# Designing a minibinder against a Xanthomonadales acetyltransferase

The target is a GNAT family N-acetyltransferase from a Xanthomonadales bacterium.

Target sequence: MTVDVQSPPPLQAGSLSLRAPVMKDLPALTAVWGDPRVARYWTGDPLSADECRAKLDGILAANAAGDCLQWGVSTEPTGALIGTCTIWKIDRGQRRAELGIAIGADHWGRGHARAALGRVLQYGFEDLQLHRLEADVDPDNAASLRLFEALGFQREGLLRQRWFMHGRWCDSVLLGLLQPEWAEYGMR

Starting binder: MRRRVRLRYTLREGGRVVAEFEIEIEEDSEELRAAARREAVAEAVRRGLWRSERQRLSEEEVPS

Predicted complex (target, then binder):
């Protein structure tokens, strides 16, 4: 079965609003992507202003093409974005995809990442009819590992020296969550 | 501005160059640079090269 992927629809995750980013979001997203605390386990170095512009252009292009679903996250329906949450690497034939999330460091510790990911997981399993969702997390990023595990993800492997960042080689922990596991977890 | 500009887009993953694309625009305007950036991303996606949120795309003007 092939799922039909469209631009990310607006979603509500508790008090959070998830919506497709627009170019007017560039200042808020630059604050997120240009912060070294956010970049450390993600892009490595903070993105420059020009790189943030290119990344937002890329988000708009990929969303318009239906190749992935990239939401901006905000605490107010029309407010500044505090981060992004993404379903990408969508394989329609195998019904799997990868999740990503980046929340601005000034907004950490408030449950926002868990709420956003939880809602996007529901969309992936229920609306896109996916069977499997995956995540790739640096083993030193304990907070992210705890986040995905709290949502029911299981560690499935370690890719040694997958990324070169900050002058060193970094590993990736691979995590996965299956639709039956999500259904059993969510019924509790 | 009516000067033709040749732009190089470099896709990186953790500092490693994954691909480069060159695009010429009819004049140096933000609208045309934005369109070129979107085309570079679209081409990377079509070729299966846009694989991670950790990737970044940089732009530079190159000599004609």
């Amino acid at each position: 079965m092939t799922v039909d992927v469209q631009s990310p629809p607006p979603l509500q995750a508790g008090s959070l609003s998830l919506r497709a980013p627009v170019m007017k979001d560039l200042p808020a997203l630059t604050a997120v992507w240009g912060d070294p605390r956010v970049a450390r386990y993600w892009t490595g170095d903070p993105l420059s202003a020009d790189e943030c512009r290119a990344k937002l252009d890329g988000i708009l292009a990929a969303n318009a093409a239906g190749d992935c679903l990239q939401w901006g996250v905000s605490t107010e329906p029309t407010g500044a974005l505090i981060g992004t949450c993404t379903i990408w690497k969508i394989d329609r034939g195998q019904r799997r995809a990868e999740l990503g999330i980046a929340i601005g460091a000034d907004h950490w510790g408030r449950g926002h990442a868990r709420a956003a990911l939880g809602r996007v997981l529901q969309y992936g399993f229920e609306d896109l009819q996916l069977h499997r969702l995956e995540a790739d997390v640096d083993p030193d990023n304990a907070a992210s590992l705890r986040l995905f595990e709290a949502l029911g993800f299981q560690r499935e492997g370690l890719l040694r020296q997958r990324w070169f960042m900050h002058g060193r080689w970094c590993d990736s922990v691979l995590l996965g969550l299956l639709q039956p596991e999500w259904a059993e977890y969510g019924m509790r | 501005m009516r000067r033709r500009v040749r732009l190089r887009y470099t896709l990186r993953e953790g500092g490693r160059v994954v691909a480069e694309f060159e695009i010429e625009i009819e004049e140096d305007s933000e609208e045309l640079r934005a369109a070129a950036r979107r085309e570079a991303v679209a081409e990377a996606v079509r070729r299966g090269l846009w694989r991670s949120e950790r990737q970044r795309l940089s732009e530079e003007e190159v000599p004609s």

All structures and outcomes here are predictions from a structural model, and none has been measured.

## Trial 1: E13K + V45E + R56A + S58N

Together, these four replacements are predicted to weaken binding sharply, and the starting design stays. The variant has no reliable placement on the target. Originally, binder E13 rests against target W163, while V45 and S58 only graze the surface. Binder R56 does more, forming a salt bridge with target E51, packing on L47 and hydrogen bonding to the backbone of D45 and P46. Alanine can do little of that, but any of the four changes could be responsible.

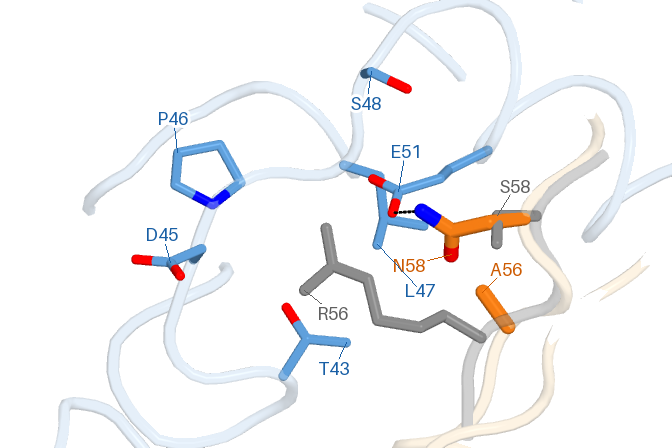
R56A and S58N near target T43, D45, P46, L47 and E51, with old side chains in gray, new ones in orange and target residues in blue. The close-ups each come from a single predicted structure, whose polar contacts are dashed; some don't hold up in repeat predictions, and the text doesn't count them.

## Trial 2: R16Q

Computed binding goes up with R16Q, which becomes the best design so far. Neither residue at this position in the binder's second strand holds a steady contact with the target. Elsewhere, binder E53 gains a hydrogen bond to target W42, so the benefit may be indirect.

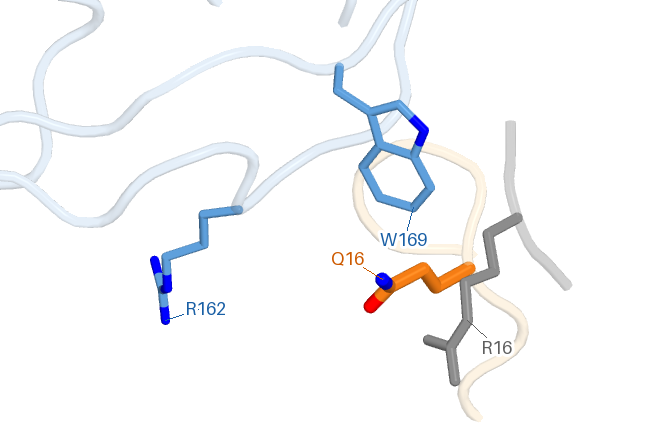
R16Q with target R162 and W169.

## Trial 3: L57P

L57P is predicted to be severely damaging and is dropped. Leucine in the binder's third strand lies against target A54, whereas the proline variant cannot be placed with confidence. Proline lacks a backbone NH and restricts backbone angles, so it probably distorts a strand that also carries the contacting residues Q55 and R56.

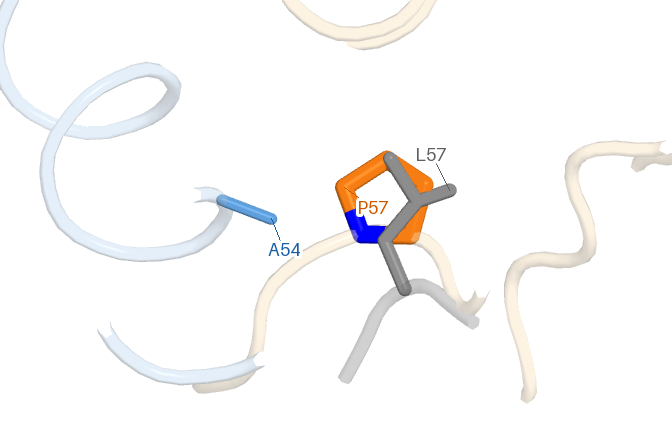
L57P overlaid on the earlier design's pose, beside target A54.

## Trial 4: W50R

By the score, W50R is far inferior to the best design so far. The tryptophan, in a binder loop, packs against K55 and G58 of a target helix, and with arginine the model finds no convincing pose. A broad ring can lie flat over the space a glycine leaves open. Arginine likely covers it poorly, and would also bring a positive charge near the target's lysine.

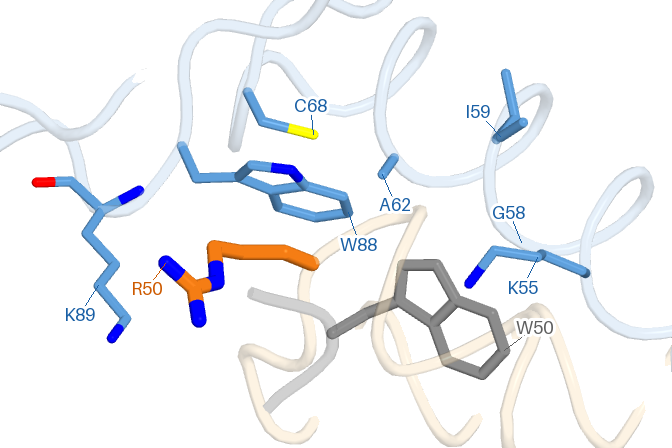
W50R overlaid on the earlier design's pose, near target K55, G58, I59 and A62.

## Trial 5: R54Q

Computed binding falls steeply with R54Q, so the arginine stays. From the same binder loop, R54 forms a salt bridge with target D136, hydrogen bonds to its backbone and packs on W163. The glutamine variant has no dependable pose. Being shorter and neutral, glutamine cannot form the salt bridge, which suggests that reach and positive charge matter here.

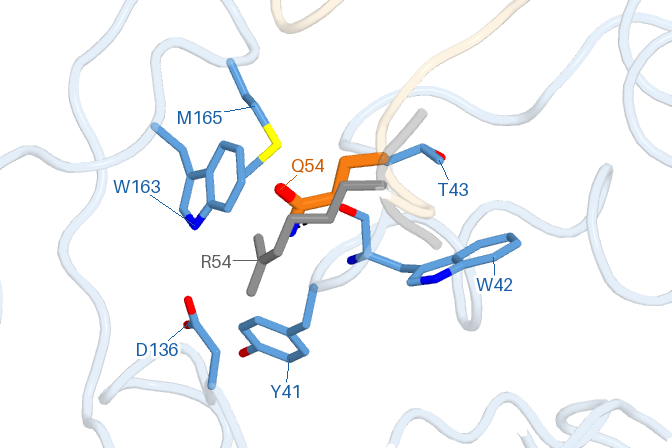
R54Q with target W42, D136, W163 and M165.

## Trial 6: E30P

E30P is predicted to be advantageous and is carried forward. Position 30 has no steady target contact before or after, so contacts do not explain the gain. It lies near the start of the binder's helix, where proline often fits well and may steady the fold.

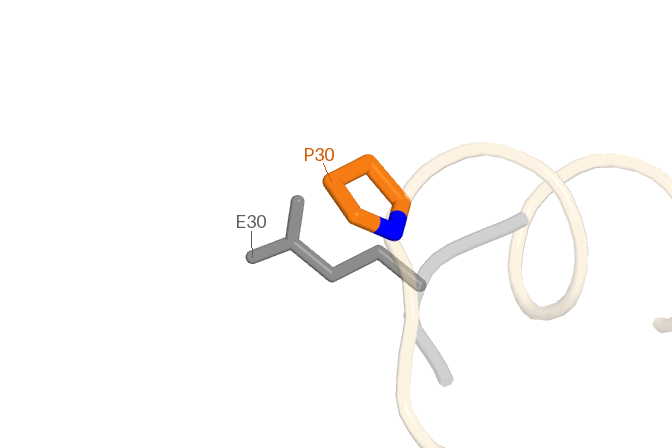
E30P, with no target residue close enough to be drawn.

## Trial 7: E13D

Shortening this acid with E13D is predicted to weaken binding, and the glutamate is retained. Both side chains pack on target W163 from the binder's first strand, although binder S58 loses its packing against target E51 in the variant. The local contacts offer no clear explanation. Aspartate's poorer fit to strands is one possibility.

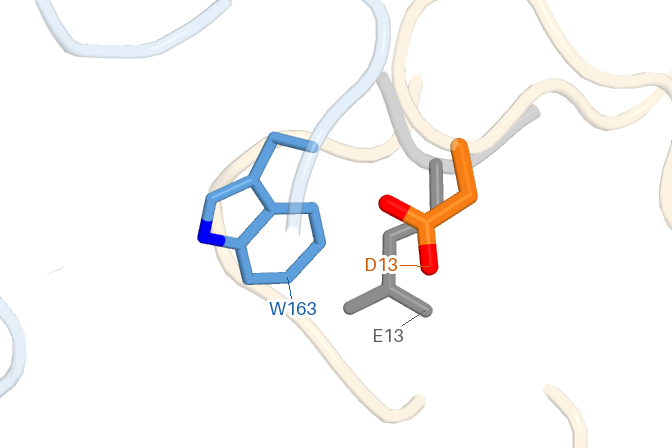
E13D beside target W163.

## Trial 8: R37G

R37G is inferior by the score and is set aside. Arginine reaches from the binder's helix to pack on target R53 and A54 and form a salt bridge with D57. Glycine keeps none of this. Binder V41 picks up a contact with target A54, while binder S58 loses one with target E51. The missing salt bridge and packing probably contribute, as may glycine's tendency to loosen a helix.

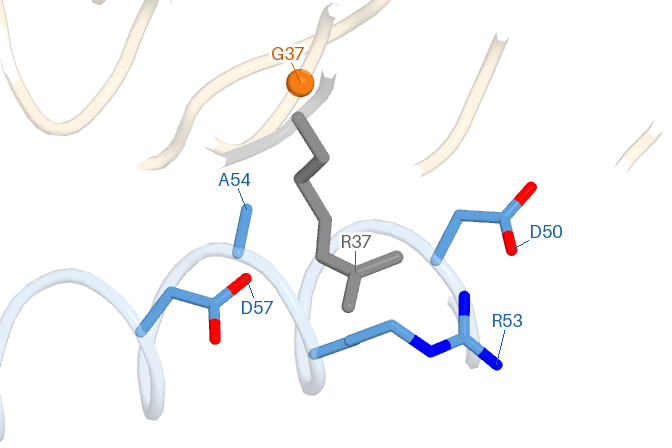
R37G facing target R53, A54 and D57.

## Trial 9: R56Y

With R56Y, computed binding goes down, leaving the best design so far unchanged. Tyrosine packs against target T43, L47 and E51, but gives up arginine's salt bridge to E51 and its hydrogen bonds to the backbone of D45 and P46. This patch offers an acid and backbone carbonyls, so it seems to prefer a positively charged hydrogen bond donor to bulk alone.

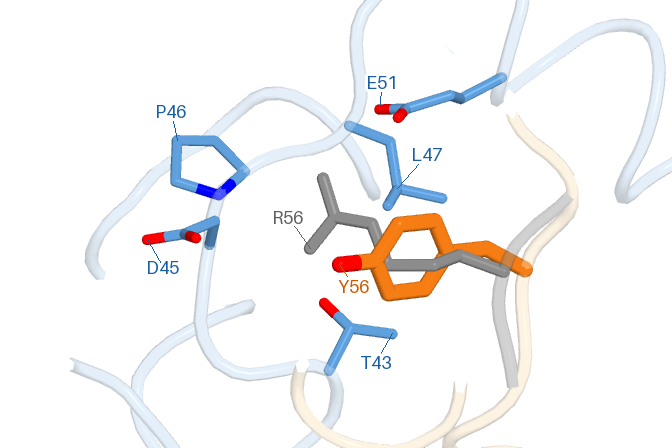
R56Y with target T43, D45, P46, L47 and E51.

## Trial 10: G14P + R37A + E53D + R56I

This combination is predicted to weaken binding and is not kept. Binder P14 packs on target T43, W163 and M165, where glycine made little contact. However, A37 and I56 lose the salt bridges to target D57 and E51, and binder R38 comes close to the like-charged target R53. Binder D53 hydrogen bonds to target W42, where glutamate bonded to T86. The losses at 37 and 56 echo the previous two trials, but no single replacement can be blamed.

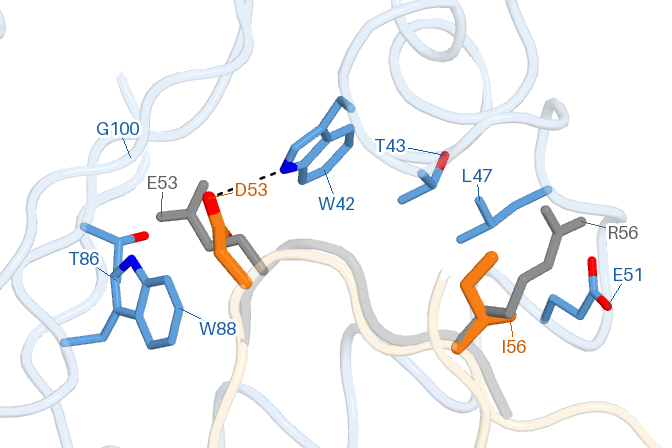
E53D and R56I among target W42, T43, L47, E51, T86 and W88.

## Trial 11: E53F

E53F is predicted to be highly damaging, so the glutamate stays. Phenylalanine preserves this loop residue's packing on target W42 and G100 and its backbone hydrogen bond to K55. What disappears is the hydrogen bond to target T86. The site appears to need a polar tip, and a rigid ring may also be too bulky.

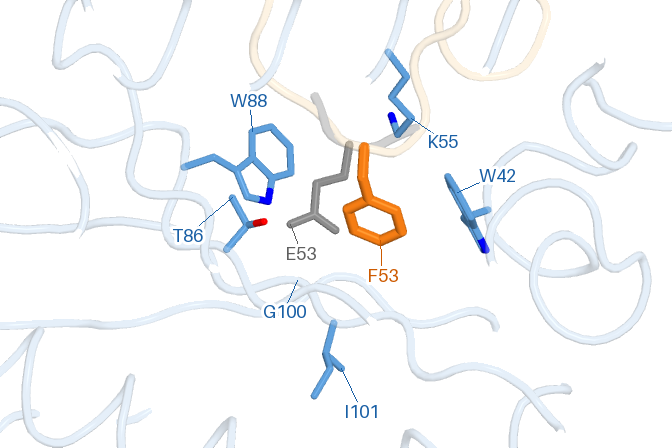
E53F with target W42, K55, T86 and G100.

## Trial 12: R51G

R51G is superior by the score and becomes the best design so far. The arginine only brushes target W88 and K89, and glycine similarly skims C68, Q70, T86 and W88. The gains come elsewhere: binder V45 packs on target A62, binder E53 hydrogen bonds to target T84, and binder R56 packs on target T43, although binder S58 loses packing on target E51. Glycine's small size and flexibility may let the loop settle more closely.

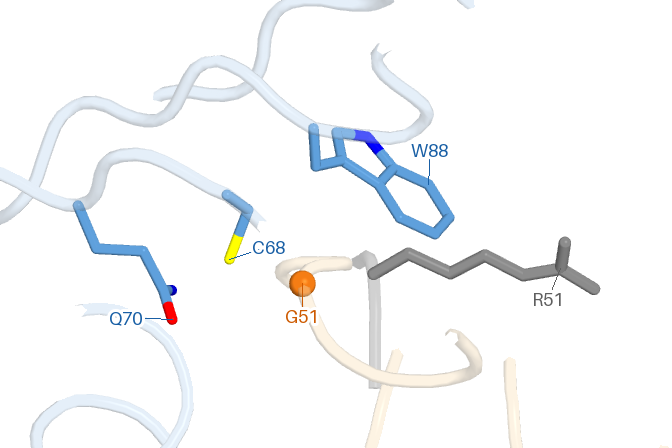
R51G near target C68, Q70 and W88, with the old binder overlaid on the new pose.

## Trial 13: R4P

R4P is predicted to be tolerated, with no real change, and is not adopted. This loop position near the binder's N-terminus has no steady target contact with either residue, which fits the neutral result.

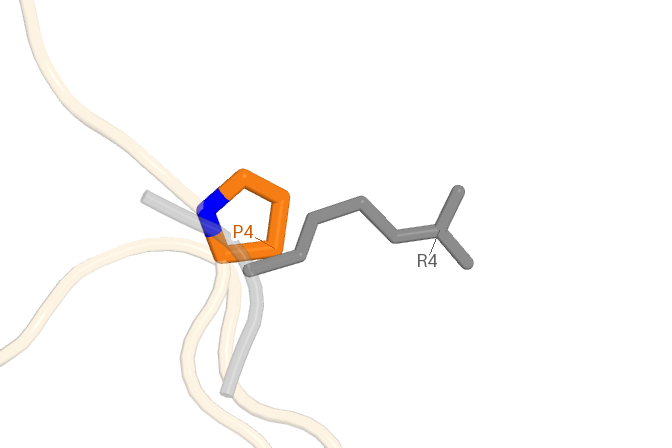
R4P, with no target residue near enough to show.

## Trial 14: L57F

Computed binding stays about level with L57F, and the leucine remains for now. Phenylalanine packs on target A54 just as leucine does. Binder S58 trades a hydrogen bond with target E51 for packing, and binder R37 approaches the like-charged target R53. Set beside L57P, this suggests that the position accepts different hydrophobic side chains if they suit a strand.

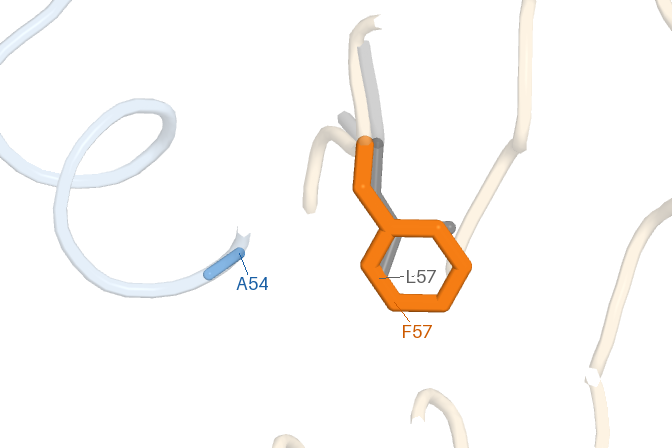
L57F beside target A54.

## Trial 15: V5I + G14R + V41L + L57F

This set is predicted to strengthen binding, and all four replacements are carried forward. Binder R14 forms a salt bridge with target D136 and packs on W163 and M165, where glycine had only glancing contacts. In the binder's helix, L41 covers target A54, D57 and G58, while valine reached only D57. Binder F57 still rests on target A54, and I5 makes no steady contact.

Elsewhere, binder G51 gains a backbone hydrogen bond to target Q70 and binder E53 gains packing on target A102, while binder E53, R54 and R56 each lose a packing contact. Positions 14 and 41 are plausible contributors, but neither replacement is tested alone.

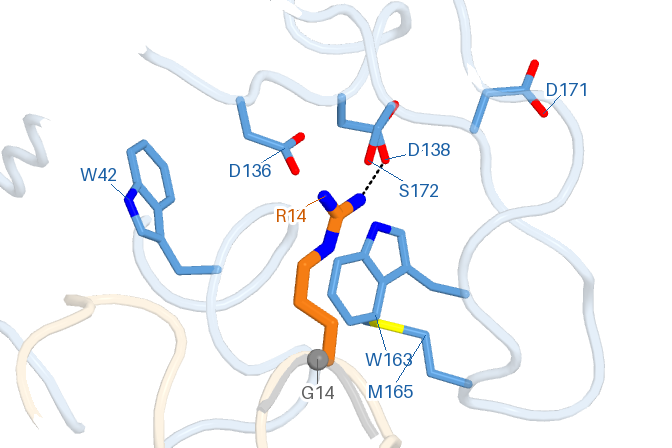
G14R with target W42, D136, W163 and M165.

## Trial 16: R14F

By the score, R14F is about equal to the best design so far, which keeps its arginine. Phenylalanine gives up the salt bridge to target D136 but spreads across W42, T43, W163, M165 and C170. Binder S52 loses a backbone hydrogen bond to target K55, and binder E53 loses packing on target A102. Wider packing seems to offset these losses, so a charge is apparently optional at 14.

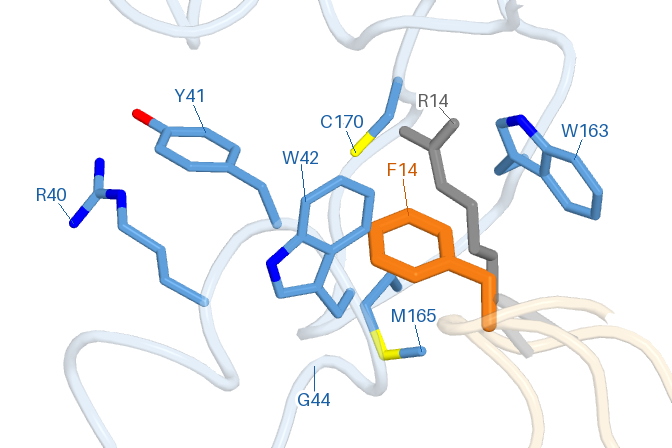
R14F with target W42, W163, M165 and C170.

## Trial 17: R14M + R37K + W50Y + R54N

Computed binding drops sharply with these four replacements, and none is kept. Binder M14 packs on target W42, W163 and M165 without a salt bridge. Binder K37 keeps the salt bridge to target D57 but loses its packing. Binder Y50 still covers target G58 and bonds to the backbone of K55, but loses tryptophan's hydrogen bonds to G58 and Q70. Binder N54 retains only packing on target W42, losing the salt bridge to E98 and the bond to the D136 backbone.

Binder R38 and G51 also lose their links to target D57 and Q70, respectively. Earlier trials make 50 and 54 likely suspects, though the effects cannot be separated.

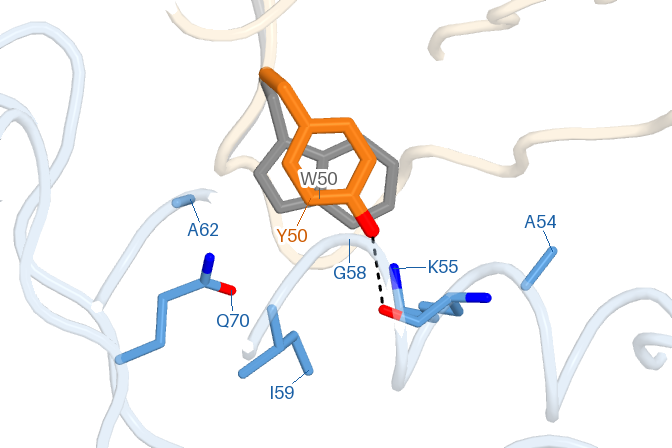
W50Y near target K55, G58 and Q70.

## Trial 18: L41F

L41F is predicted to weaken binding greatly, so the leucine stays. Phenylalanine touches the same target residues, A54, D57 and G58. However, binder R38 loses its salt bridge and packing with target D57, and binder V45 loses contact with target A61. A new hydrogen bond from binder R14 to target S172 does not compensate. The larger ring may wedge the two helices apart.

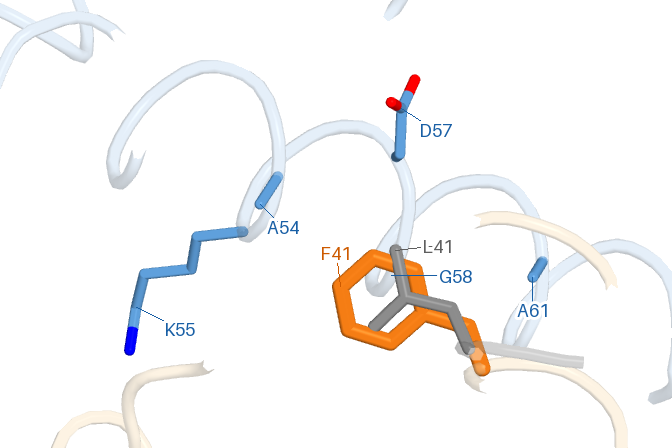
L41F facing target A54, D57, G58 and A61.

## The final design

The best design overall comes from trial 15 and carries V5I + G14R + R16Q + E30P + V41L + R51G + L57F. It is far superior to the starting design by the score, and its interface is predicted with confidence.

Final sequence: MRRRIRLRYTLRERGQVVAEFEIEIEEDSPELRAAARREALAEAVRRGLWGSERQRFSEEEVPS

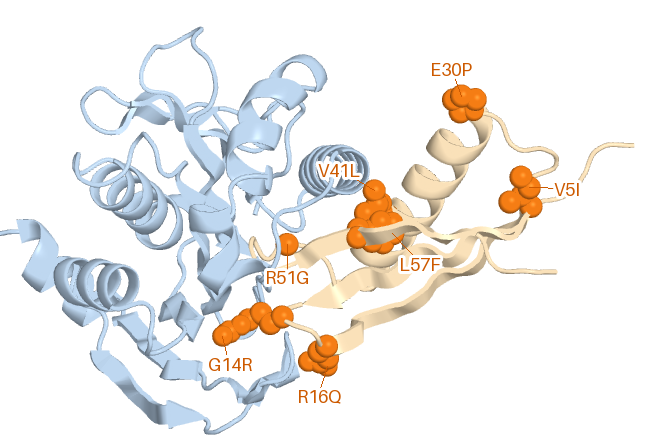
The final complex, with the target in pale blue, the binder in pale orange and side chains that differ from the start as orange spheres.

## What this target wants from a binder

The predictions favor an interface built around binder residues 50 to 57. Tryptophan at 50 covers target K55 and G58, and glycine at 51 lets the backbone bond to target Q70. Glutamate at 53 hydrogen bonds to target T84 and T86. Arginines at 54 and 56 pair with target E98 and E51, respectively, while also bonding to the target's backbone. Position 57 takes leucine or phenylalanine against target A54.

On the binder's helix, the predictions favor arginine at 37, which joins R38 in pairing with target D57, and a medium-sized aliphatic residue at 41. Near target W163, glutamate is preferred to aspartate at binder position 13, and arginine or phenylalanine serves at 14. Glutamine at 16 and proline at 30 also help, probably indirectly.

The changes to avoid, by these predictions, are proline at 57, phenylalanine at 41 or 53, arginine at 50, and giving up the arginines at 37, 54 or 56.